# Designing an antibody Fv against a DUF961 domain-containing protein

The target was a DUF961 domain-containing protein: MYKVVAIKNYEFTRDIIVESQNSKQQYTAFDDSDLIGNDQFSFVKEQEIYDCKLGILGEANPSGETFDVLSKEKVGKMNLLKVSNSDGDNFYLPATADIKIGSQIKLNVKRYDLLSVNNIINDRTL

The starting Fv, numbered sequentially along each chain, was: VH: QVQLQQSGPELVRPGVSVKISCKGSGYTFTDAEMHWVKQSHAESLEWIGVIDPEDGTTNYNQKFKDKATMTVDISSSTAYLELARLTSEDSAIYYCARDLSGLFFLDYWGQGTLVTVSS VL: DIVMTQTPKFLLVSAGDKVTITCKASQSVSGYLTWYQQKPGQSPKLLIYYVFLRYTGVPDRFTGSGYGTDFTFTISTVQAEDLAVYFCQQAGKNLLTFGGGTKVEIK

This is the structural model for those sequences.
Amino acid sequence: MYKVVAIKNYEFTRDIIVESQNSKQQYTAFDDSDLIGNDQFSFVKEQEIYDCKLGILGEANPSGETFDVLSKEKVGKMNLLKVSNSDGDNFYLPATADIKIGSQIKLNVKRYDLLSVNNIINDRTL
Amino acid sequence: QVQLQQSGPELVRPGVSVKISCKGSGYTFTDAEMHWVKQSHAESLEWIGVIDPEDGTTNYNQKFKDKATMTVDISSSTAYLELARLTSEDSAIYYCARDLSGLFFLDYWGQGTLVTVSS
Amino acid sequence: DIVMTQTPKFLLVSAGDKVTITCKASQSVSGYLTWYQQKPGQSPKLLIYYVFLRYTGVPDRFTGSGYGTDFTFTISTVQAEDLAVYFCQQAGKNLLTFGGGTKVEIK
């Protein structure tokens, strides 16, 4: 569960700053649903709490942030790996043969992506 | 070991149809989407479309919507691409390619099927 | 529609050289860029996915980077077996789009 702290609009996209209600850590979630989707996240408002799923865009790096690979999860048509950071917050990566459940991965995180809000999925599919 | 085995080369006349097969093995066929890609020459890859074997849902590149038909036979773990009303512009290598994550990176490709349309 | 401009189209290099290939999208906010290698007479093979991640068995000399509309693929020390055509690929609005390819030859 995440509280929306702020919304920063750009020409075609927005950044949604969210606070984990578990860890109180903040993440900037990239939202491109207005550009490539059907405005699926237009209902999202500041100071409200939502069930959000965040993807990670990151580079493998031995000095990076550590994530524990917990399980596989299907989100819409996406097959994802659920991962957890040191604060106990969950994120998602693409399922591939090279990342095993129960392992750790170290990432230099470049961006967090807003994948779903209250089980409404940003339609990245074809 | 994941393998996508495609049907052999086709030499056909203009105006007929051809149906290319792609048999998946080494994984659960319904766990991944199947894409089709056209290669007209060494530096020209064009996406034709994707089919989800689990529910038969398809999405086509608009350029191929009246040319190509994608189907699957789950019982044989085989995807099919049918190309209609062939012309010389349809002469190419056609690949099937697997998308396990649904995030549109194609981790395994078939060997390709050469289609030659000659008058 | 998103146009992928891949440069250069051709590189003739020596073994041990650094190879840099660029893909630029005409517009993009999804940013999920993929790199494929196609050796002579073979099918394409996945090298880099999710902009940065190397697929299983891909050597460390292959790297991807970029953000937004500008993406770079690098071979740090090219080897003879790297003779291939390289393609970038992006997926966005219900369409997969490939770059025009870069042929890398080793002299």

Nothing was measured in the laboratory: the structures and the effect of every change were computer predictions.

## Heavy-chain CDR3 and the light-chain loops

The first mutant combined heavy-chain Ser101→Asp with light-chain Asn94→Ser. Ser101 lay against target Pro94 and shared a backbone hydrogen bond with target Asn79, while the light-chain asparagine touched target Leu126. Computed binding went down sharply, and no reliable complex emerged. Burying a charge beside the proline may have been costly, but the two mutations could not be separated.

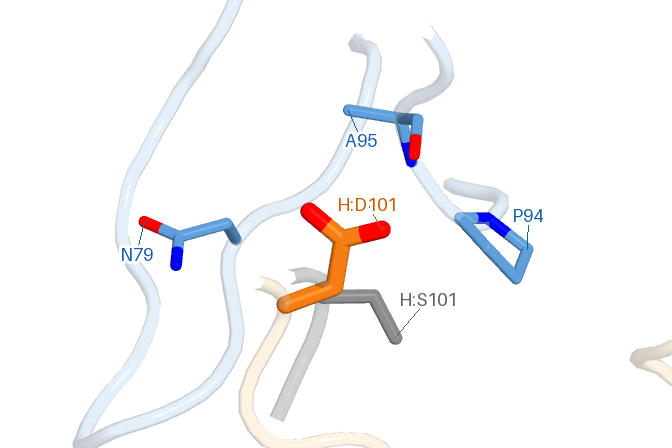
Heavy-chain Ser101→Asp is shown near target Asn79, Pro94 and Ala95, with the old side chain gray, the new one orange and target residues blue. Here and below, any dashes link polar atoms that lie close in one sampled model; the description keeps to bonds found in a majority of the models.

The next mutant carried heavy-chain Phe104→Tyr and Phe105→Arg with light-chain Tyr50→Phe. Phe104 rested on target Arg124, Thr125 and Leu126, Phe105 on target Pro94 and Thr96, and Tyr50 on target Leu57 and Pro94. The set was predicted to be strongly deleterious. The model again gave no trustworthy placement. Arginine was the most drastic change, putting a flexible, charged group where a nonpolar ring had covered the proline.

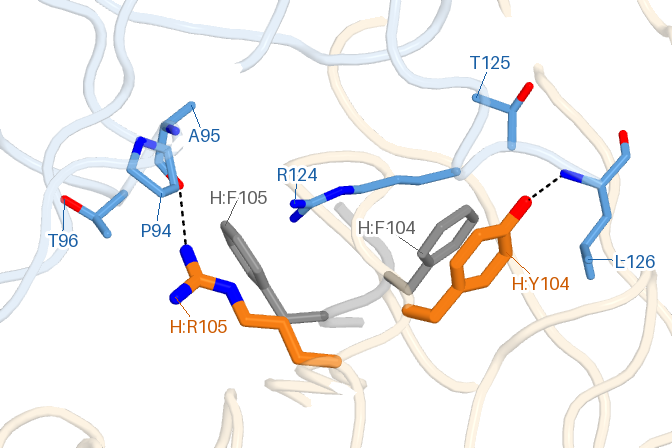
Heavy-chain Phe104→Tyr and Phe105→Arg are shown with target Pro94 to Thr96 and Arg124 to Leu126.

## The surface around target Leu57 and Pro94

Light-chain Tyr50→Trp, at the position spanning target Leu57 and Pro94, was paired with heavy-chain Leu106→Phe, at a position without lasting target contact. The modelled interface improved, making this the best design so far. Trp50 kept both contacts and added a hydrogen bond to the backbone of target Ile56, and light-chain Lys93 gained one to target Asn38. Tryptophan plausibly suited this site by offering a broad nonpolar face with an NH donor. Phe106 made no steady contact, though it could have helped indirectly.

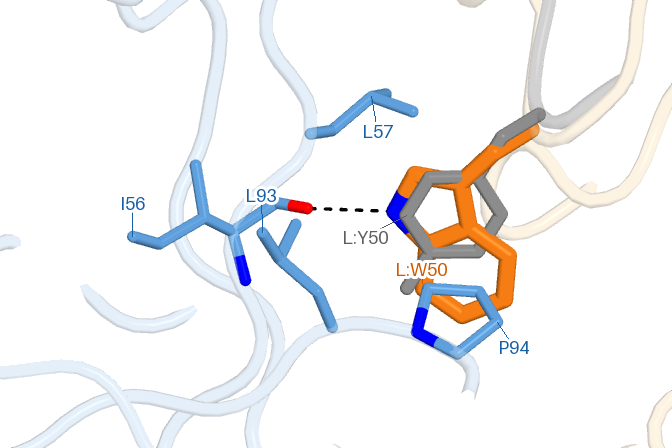
Light-chain Tyr50→Trp is shown beside target Ile56, Leu57, Leu93 and Pro94.

On this new background came light-chain Gly31→Val and Phe52→Arg. Gly31 only grazed target Leu57 and Arg111, whereas Phe52 lay across target Leu57, Gly58, Glu59 and Lys110. The pair was predicted to impair binding severely. Val31 reached Arg111 and Arg52 formed a salt bridge with Glu59, but the arginine lost the ring's other contacts and approached the positively charged Lys110. One ion pair was probably a poor exchange for broad aromatic packing.

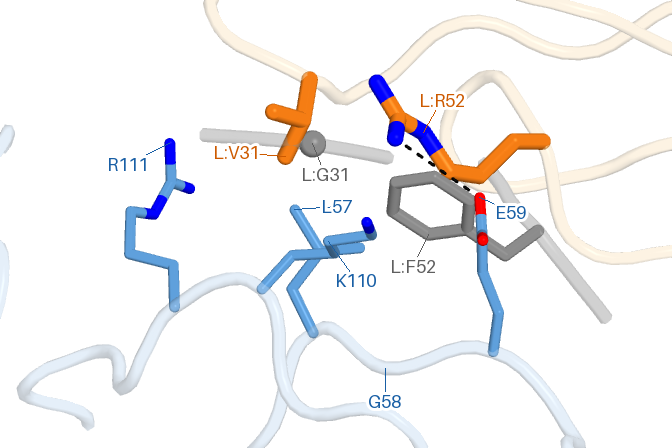
Light-chain Phe52→Arg and Gly31→Val are shown with target Leu57, Gly58, Glu59, Lys110 and Arg111.

Another mutant joined heavy-chain Leu103→Phe to Tyr49→Lys in the light-chain framework. Leu103 touched target Met78 and Pro94. Tyr49 packed against target Pro94 and Thr96 and hydrogen-bonded to Thr96 and Asp98. Computed binding fell steeply. Although Phe103 extended its reach to target Leu80 and Arg124, Lys49 merely brushed Thr96, and light-chain Trp50 lost its hydrogen bond. Removing the tyrosine may have loosened the patch, or the larger Phe103 may have displaced its neighbors.

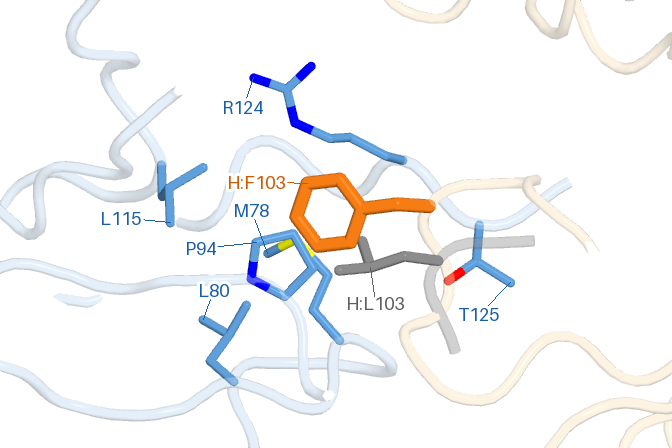
Heavy-chain Leu103→Phe is shown among target Met78, Leu80, Pro94, Leu115, Arg124 and Thr125.

## The edges near target Ile36 and Leu126

Heavy-chain Glu33→Gln was then tried with light-chain Ser30→Ile and Ala91→Gly. Glu33 had been in marginal contact with target Lys77, Ser30 hydrogen-bonded to target Arg124, and Ala91 had no persistent target partner. The trio was predicted to improve binding greatly and became the best design so far.

Ile30 packed against target Ile36, while Gln33 and heavy-chain Thr57 met target Leu126. Light-chain Ser28 also reached target Leu35, and light-chain Thr56 gained a backbone hydrogen bond to target Asp98. Light-chain contacts with target Arg111 and Asn38 were lost, and Gly91 remained without a partner. Matching nonpolar or uncharged side chains to hydrophobic target residues was a likely benefit, although no single mutation could be credited.

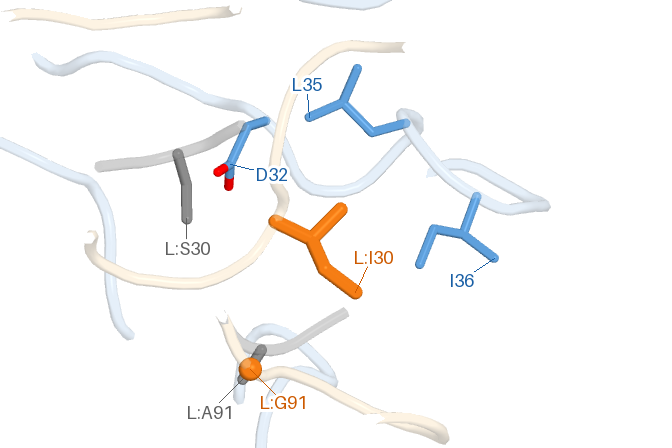
Light-chain Ser30→Ile and Ala91→Gly are shown near target Asp32, Leu35 and Ile36, with the old binder laid onto the new pose.

In light-chain CDR3, Gly92→Leu was combined with Asn94→Asp. Gly92 skimmed target Arg124, and Asn94 by now had no steady contact. The modelled interface deteriorated badly. Leu92 reached target Ile36 and Asp94 only grazed Arg124, while light-chain Ile30 picked up new partners and light-chain Tyr32 lost its packing on target Leu57 and Asp113. Adding bulk in place of glycine may have pushed the neighboring CDR1 out of position.

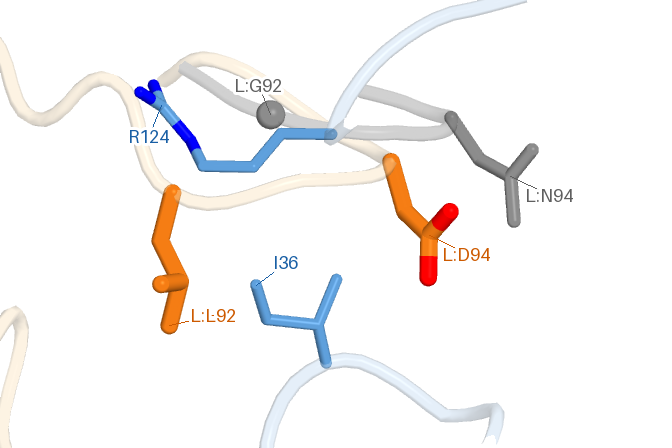
Light-chain Gly92→Leu and Asn94→Asp are shown with target Ile36 and Arg124.

Light-chain Asn94→Asp was also tested with light-chain Leu53→Ile, where the leucine lightly touched target Gly58, Ala60, Leu93 and Leu107. This mutant was predicted to be highly deleterious. Ile53 retained only a faint contact with Gly58, and Asp94 had no stable partner. These small differences did not explain so large an effect, though the aspartate was common to both this mutant and the previous one.

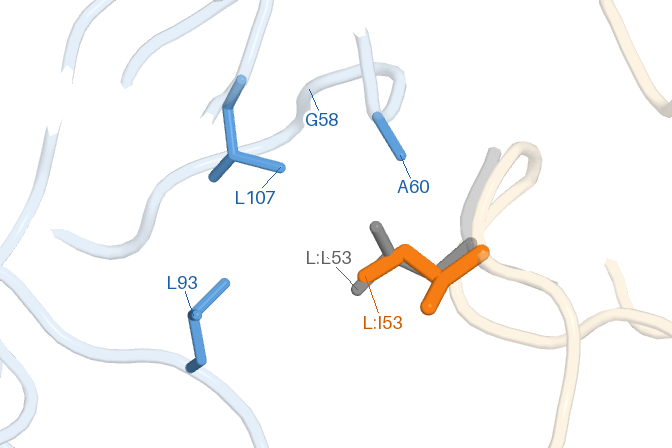
Light-chain Leu53→Ile is shown near target Gly58, Ala60, Leu93 and Leu107.

Heavy-chain Thr58→Asn and light-chain Ser28→Thr altered residues that grazed target Leu126 and packed against target Leu35, respectively. Computed binding went up, and both mutations passed into the best design so far. Each new residue kept the same contact as its predecessor. Threonine's extra methyl group may have suited Leu35, but the contacts gave no clear explanation.

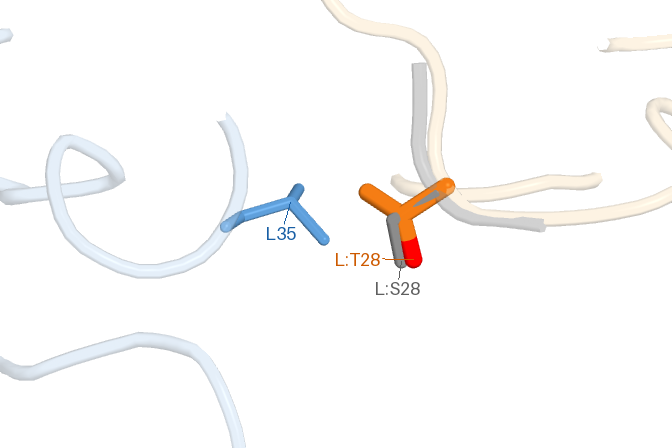
Light-chain Ser28→Thr is shown beside target Leu35.

## The CDR2 loops and their neighbors

Three reversions followed: heavy-chain Gln33→Glu and light-chain Trp50→Tyr and Gly91→Ala. Gln33 touched target Leu126, Trp50 engaged target Ile56, Leu57 and Pro94, and Gly91 had no lasting contact. Together they were predicted to impair binding markedly. Tyr50 held only Leu57, and Glu33 returned to its weak contact with target Lys77. Heavy-chain Val50 and Thr57 also lost Leu126, although heavy-chain Phe104 gained it. Since light-chain Ile30 was still present, the result suggested that at least one of the reverted positions mattered in its own right.

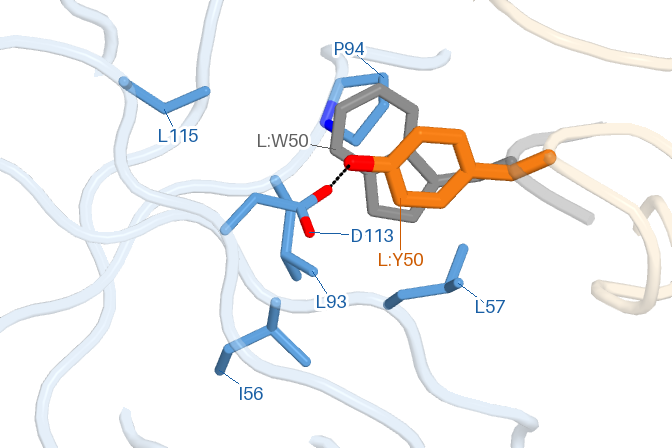
Light-chain Trp50→Tyr is shown with target Ile56, Leu57, Leu93, Pro94, Asp113 and Leu115.

Heavy-chain Asn58→Glu was paired with light-chain Tyr55→Phe. Asn58 sat at the fringe of target Leu126, and Tyr55 rested against target Asp98. The pair was predicted to be neutral and was not carried forward. Glu58 still brushed Leu126, while Phe55 made only slight contact with Asp98. Both positions seemed peripheral enough to tolerate these changes.

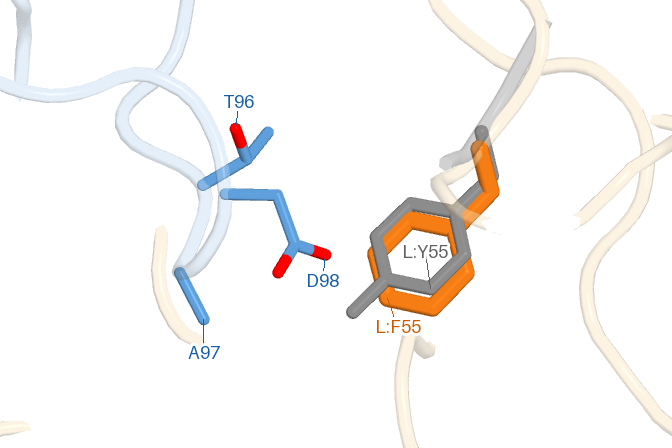
Light-chain Tyr55→Phe is shown near target Thr96, Ala97 and Asp98.

The next mutant carried heavy-chain Asp55→Tyr and Phe105→Tyr. Asp55 formed a salt bridge with target Lys77, and Phe105 covered target Pro94 and Thr96. Computed binding dropped substantially. Tyr55 only grazed target Lys74, and heavy-chain Asp52 also lost its bridge to Lys77, while Tyr105 kept Pro94 but not Thr96. Losing both ion pairs to the lysine was a likely cost, and the added hydroxyl at position 105 may have fitted poorly as well.

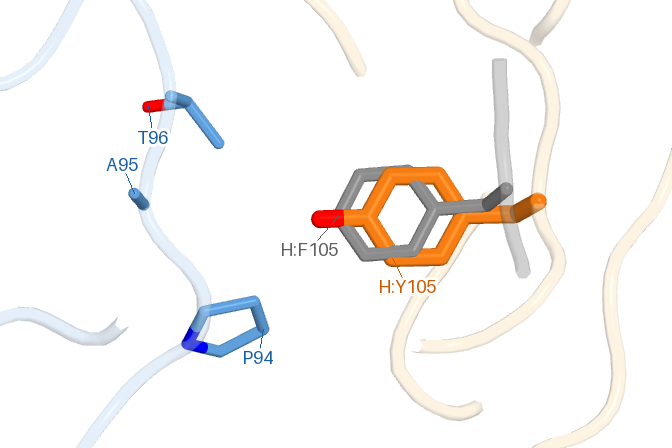
Heavy-chain Phe105→Tyr is shown beside target Pro94, Ala95 and Thr96.

Light-chain Trp50→Tyr and Leu53→Ile were then brought together, changing the ring that engaged target Ile56, Leu57 and Pro94 and the leucine that skirted target Gly58, Ala60, Leu93 and Leu107. The modelled interface deteriorated greatly. Ile53 packed against Gly58, but Tyr50 again held only Leu57, and light-chain Tyr32 lost both Leu57 and its hydrogen bond to target Asp113. Tyr32 had also lost Leu57 in the earlier reversion, suggesting that the tryptophan helped to seat it.

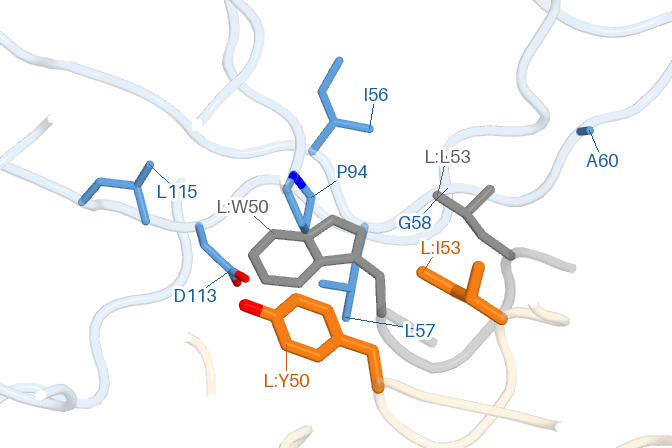
Light-chain Trp50→Tyr and Leu53→Ile are shown with target Ile56, Leu57, Gly58, Ala60, Pro94, Asp113 and Leu115.

## Contacts with target Asn79, Thr96 and Asp113

Heavy-chain Ser101→Arg was combined with light-chain Tyr49→Met. The serine contacted target Asn79 and Pro94, and the tyrosine lay on target Pro94 and Thr96. The mutations were predicted to be severely deleterious, leaving no dependable model of the complex. With the earlier aspartate mutant, this hinted that position 101 had little room for a larger, charged side chain of either sign, although loss of the tyrosine ring could also have been responsible.

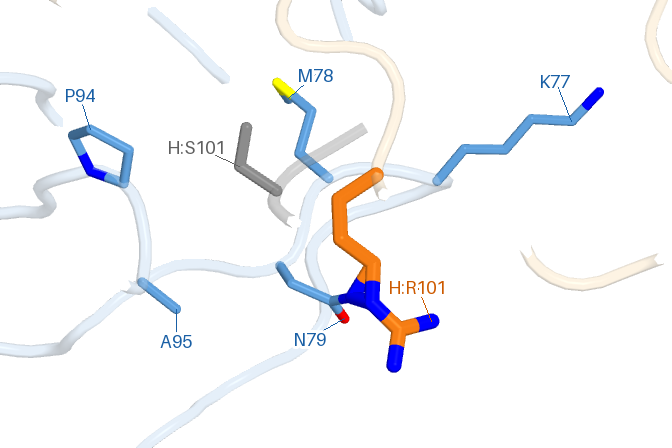
Heavy-chain Ser101→Arg is shown among target Lys77, Met78, Asn79, Pro94 and Ala95.

Light-chain Tyr32→Asp and Tyr49→Gln replaced two aromatic residues. Tyr32 packed against target Leu57, Asp113 and Arg124 and hydrogen-bonded to Asp113, while Tyr49 covered target Pro94 and Thr96. Computed binding went far down. Asp32 had no steady contact, Gln49 only brushed target Thr96 and Asp98, and light-chain Trp50 lost its hydrogen bond. The smaller polar side chains probably could not replace the rings, and Asp113 may have repelled the new aspartate.

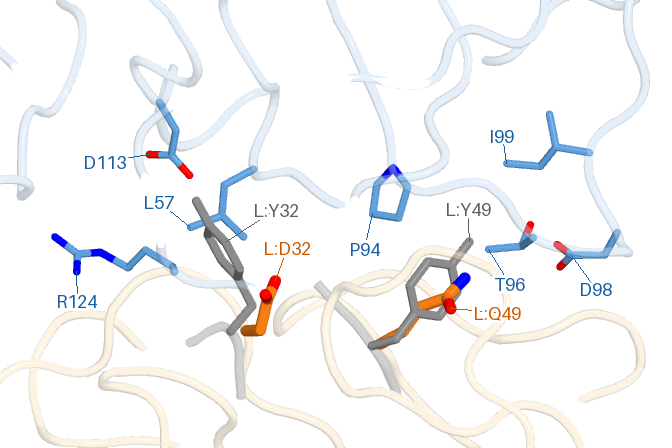
Light-chain Tyr32→Asp and Tyr49→Gln are shown with target Leu57, Pro94, Thr96, Asp98, Ile99, Asp113 and Arg124.

## What this target wants from a binder

The best design overall carried heavy-chain Glu33→Gln, Thr58→Asn and Leu106→Phe with light-chain Ser28→Thr, Ser30→Ile, Tyr50→Trp and Ala91→Gly. Its interface was modelled with confidence, and it was predicted to bind far better than the starting Fv.

Its sequence was: VH: QVQLQQSGPELVRPGVSVKISCKGSGYTFTDAQMHWVKQSHAESLEWIGVIDPEDGTNNYNQKFKDKATMTVDISSSTAYLELARLTSEDSAIYYCARDLSGLFFFDYWGQGTLVTVSS VL: DIVMTQTPKFLLVSAGDKVTITCKASQTVIGYLTWYQQKPGQSPKLLIYWVFLRYTGVPDRFTGSGYGTDFTFTISTVQAEDLAVYFCQQGGKNLLTFGGGTKVEIK

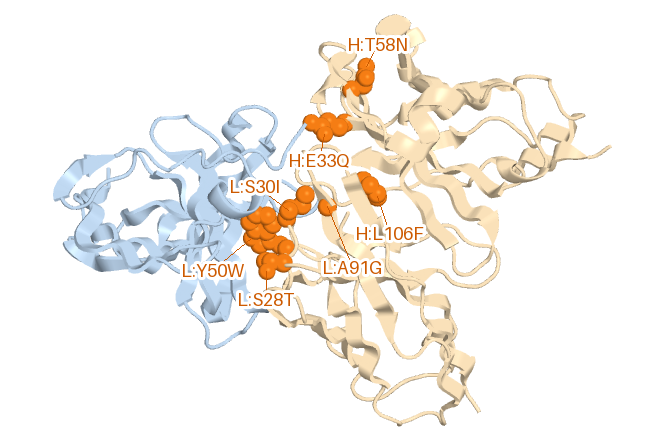
The whole final complex is shown with the target pale blue, the binder pale orange and the side chains that differ from the start as orange spheres.

Because mutations were always tested in groups, preferences at individual positions remained inferences. Above all, the predictions favored aromatic cover over target Leu57, Pro94 and Thr96, supplied by light-chain Tyr32, Tyr49, Trp50 and Phe52 and heavy-chain Phe105. Trp50 and Tyr32 added hydrogen bonds to the target's Ile56 backbone and Asp113. Nearby, the favored designs kept a small heavy-chain Ser101 against target Asn79 and heavy-chain Leu103 against target Met78.

At the edges, the predictions favored light-chain Ile30 and Thr28 against target Ile36 and Leu35, and an uncharged heavy-chain Gln33 beside target Leu126. Charge was best placed where it had a complementary partner, as with heavy-chain Asp52, Glu54 and Asp55 facing target Lys74 and Lys77, and light-chain Lys93 facing target Asp123.

The predictions argued against exchanging the central rings for charged or flexible side chains, placing a charge at heavy-chain position 101, or giving up the salt bridges to target Lys77. Mutants containing light-chain Ile53, Leu92 or Asp94 also fared poorly. New contacts tended to be of little value when the established aromatic packing was lost along the way.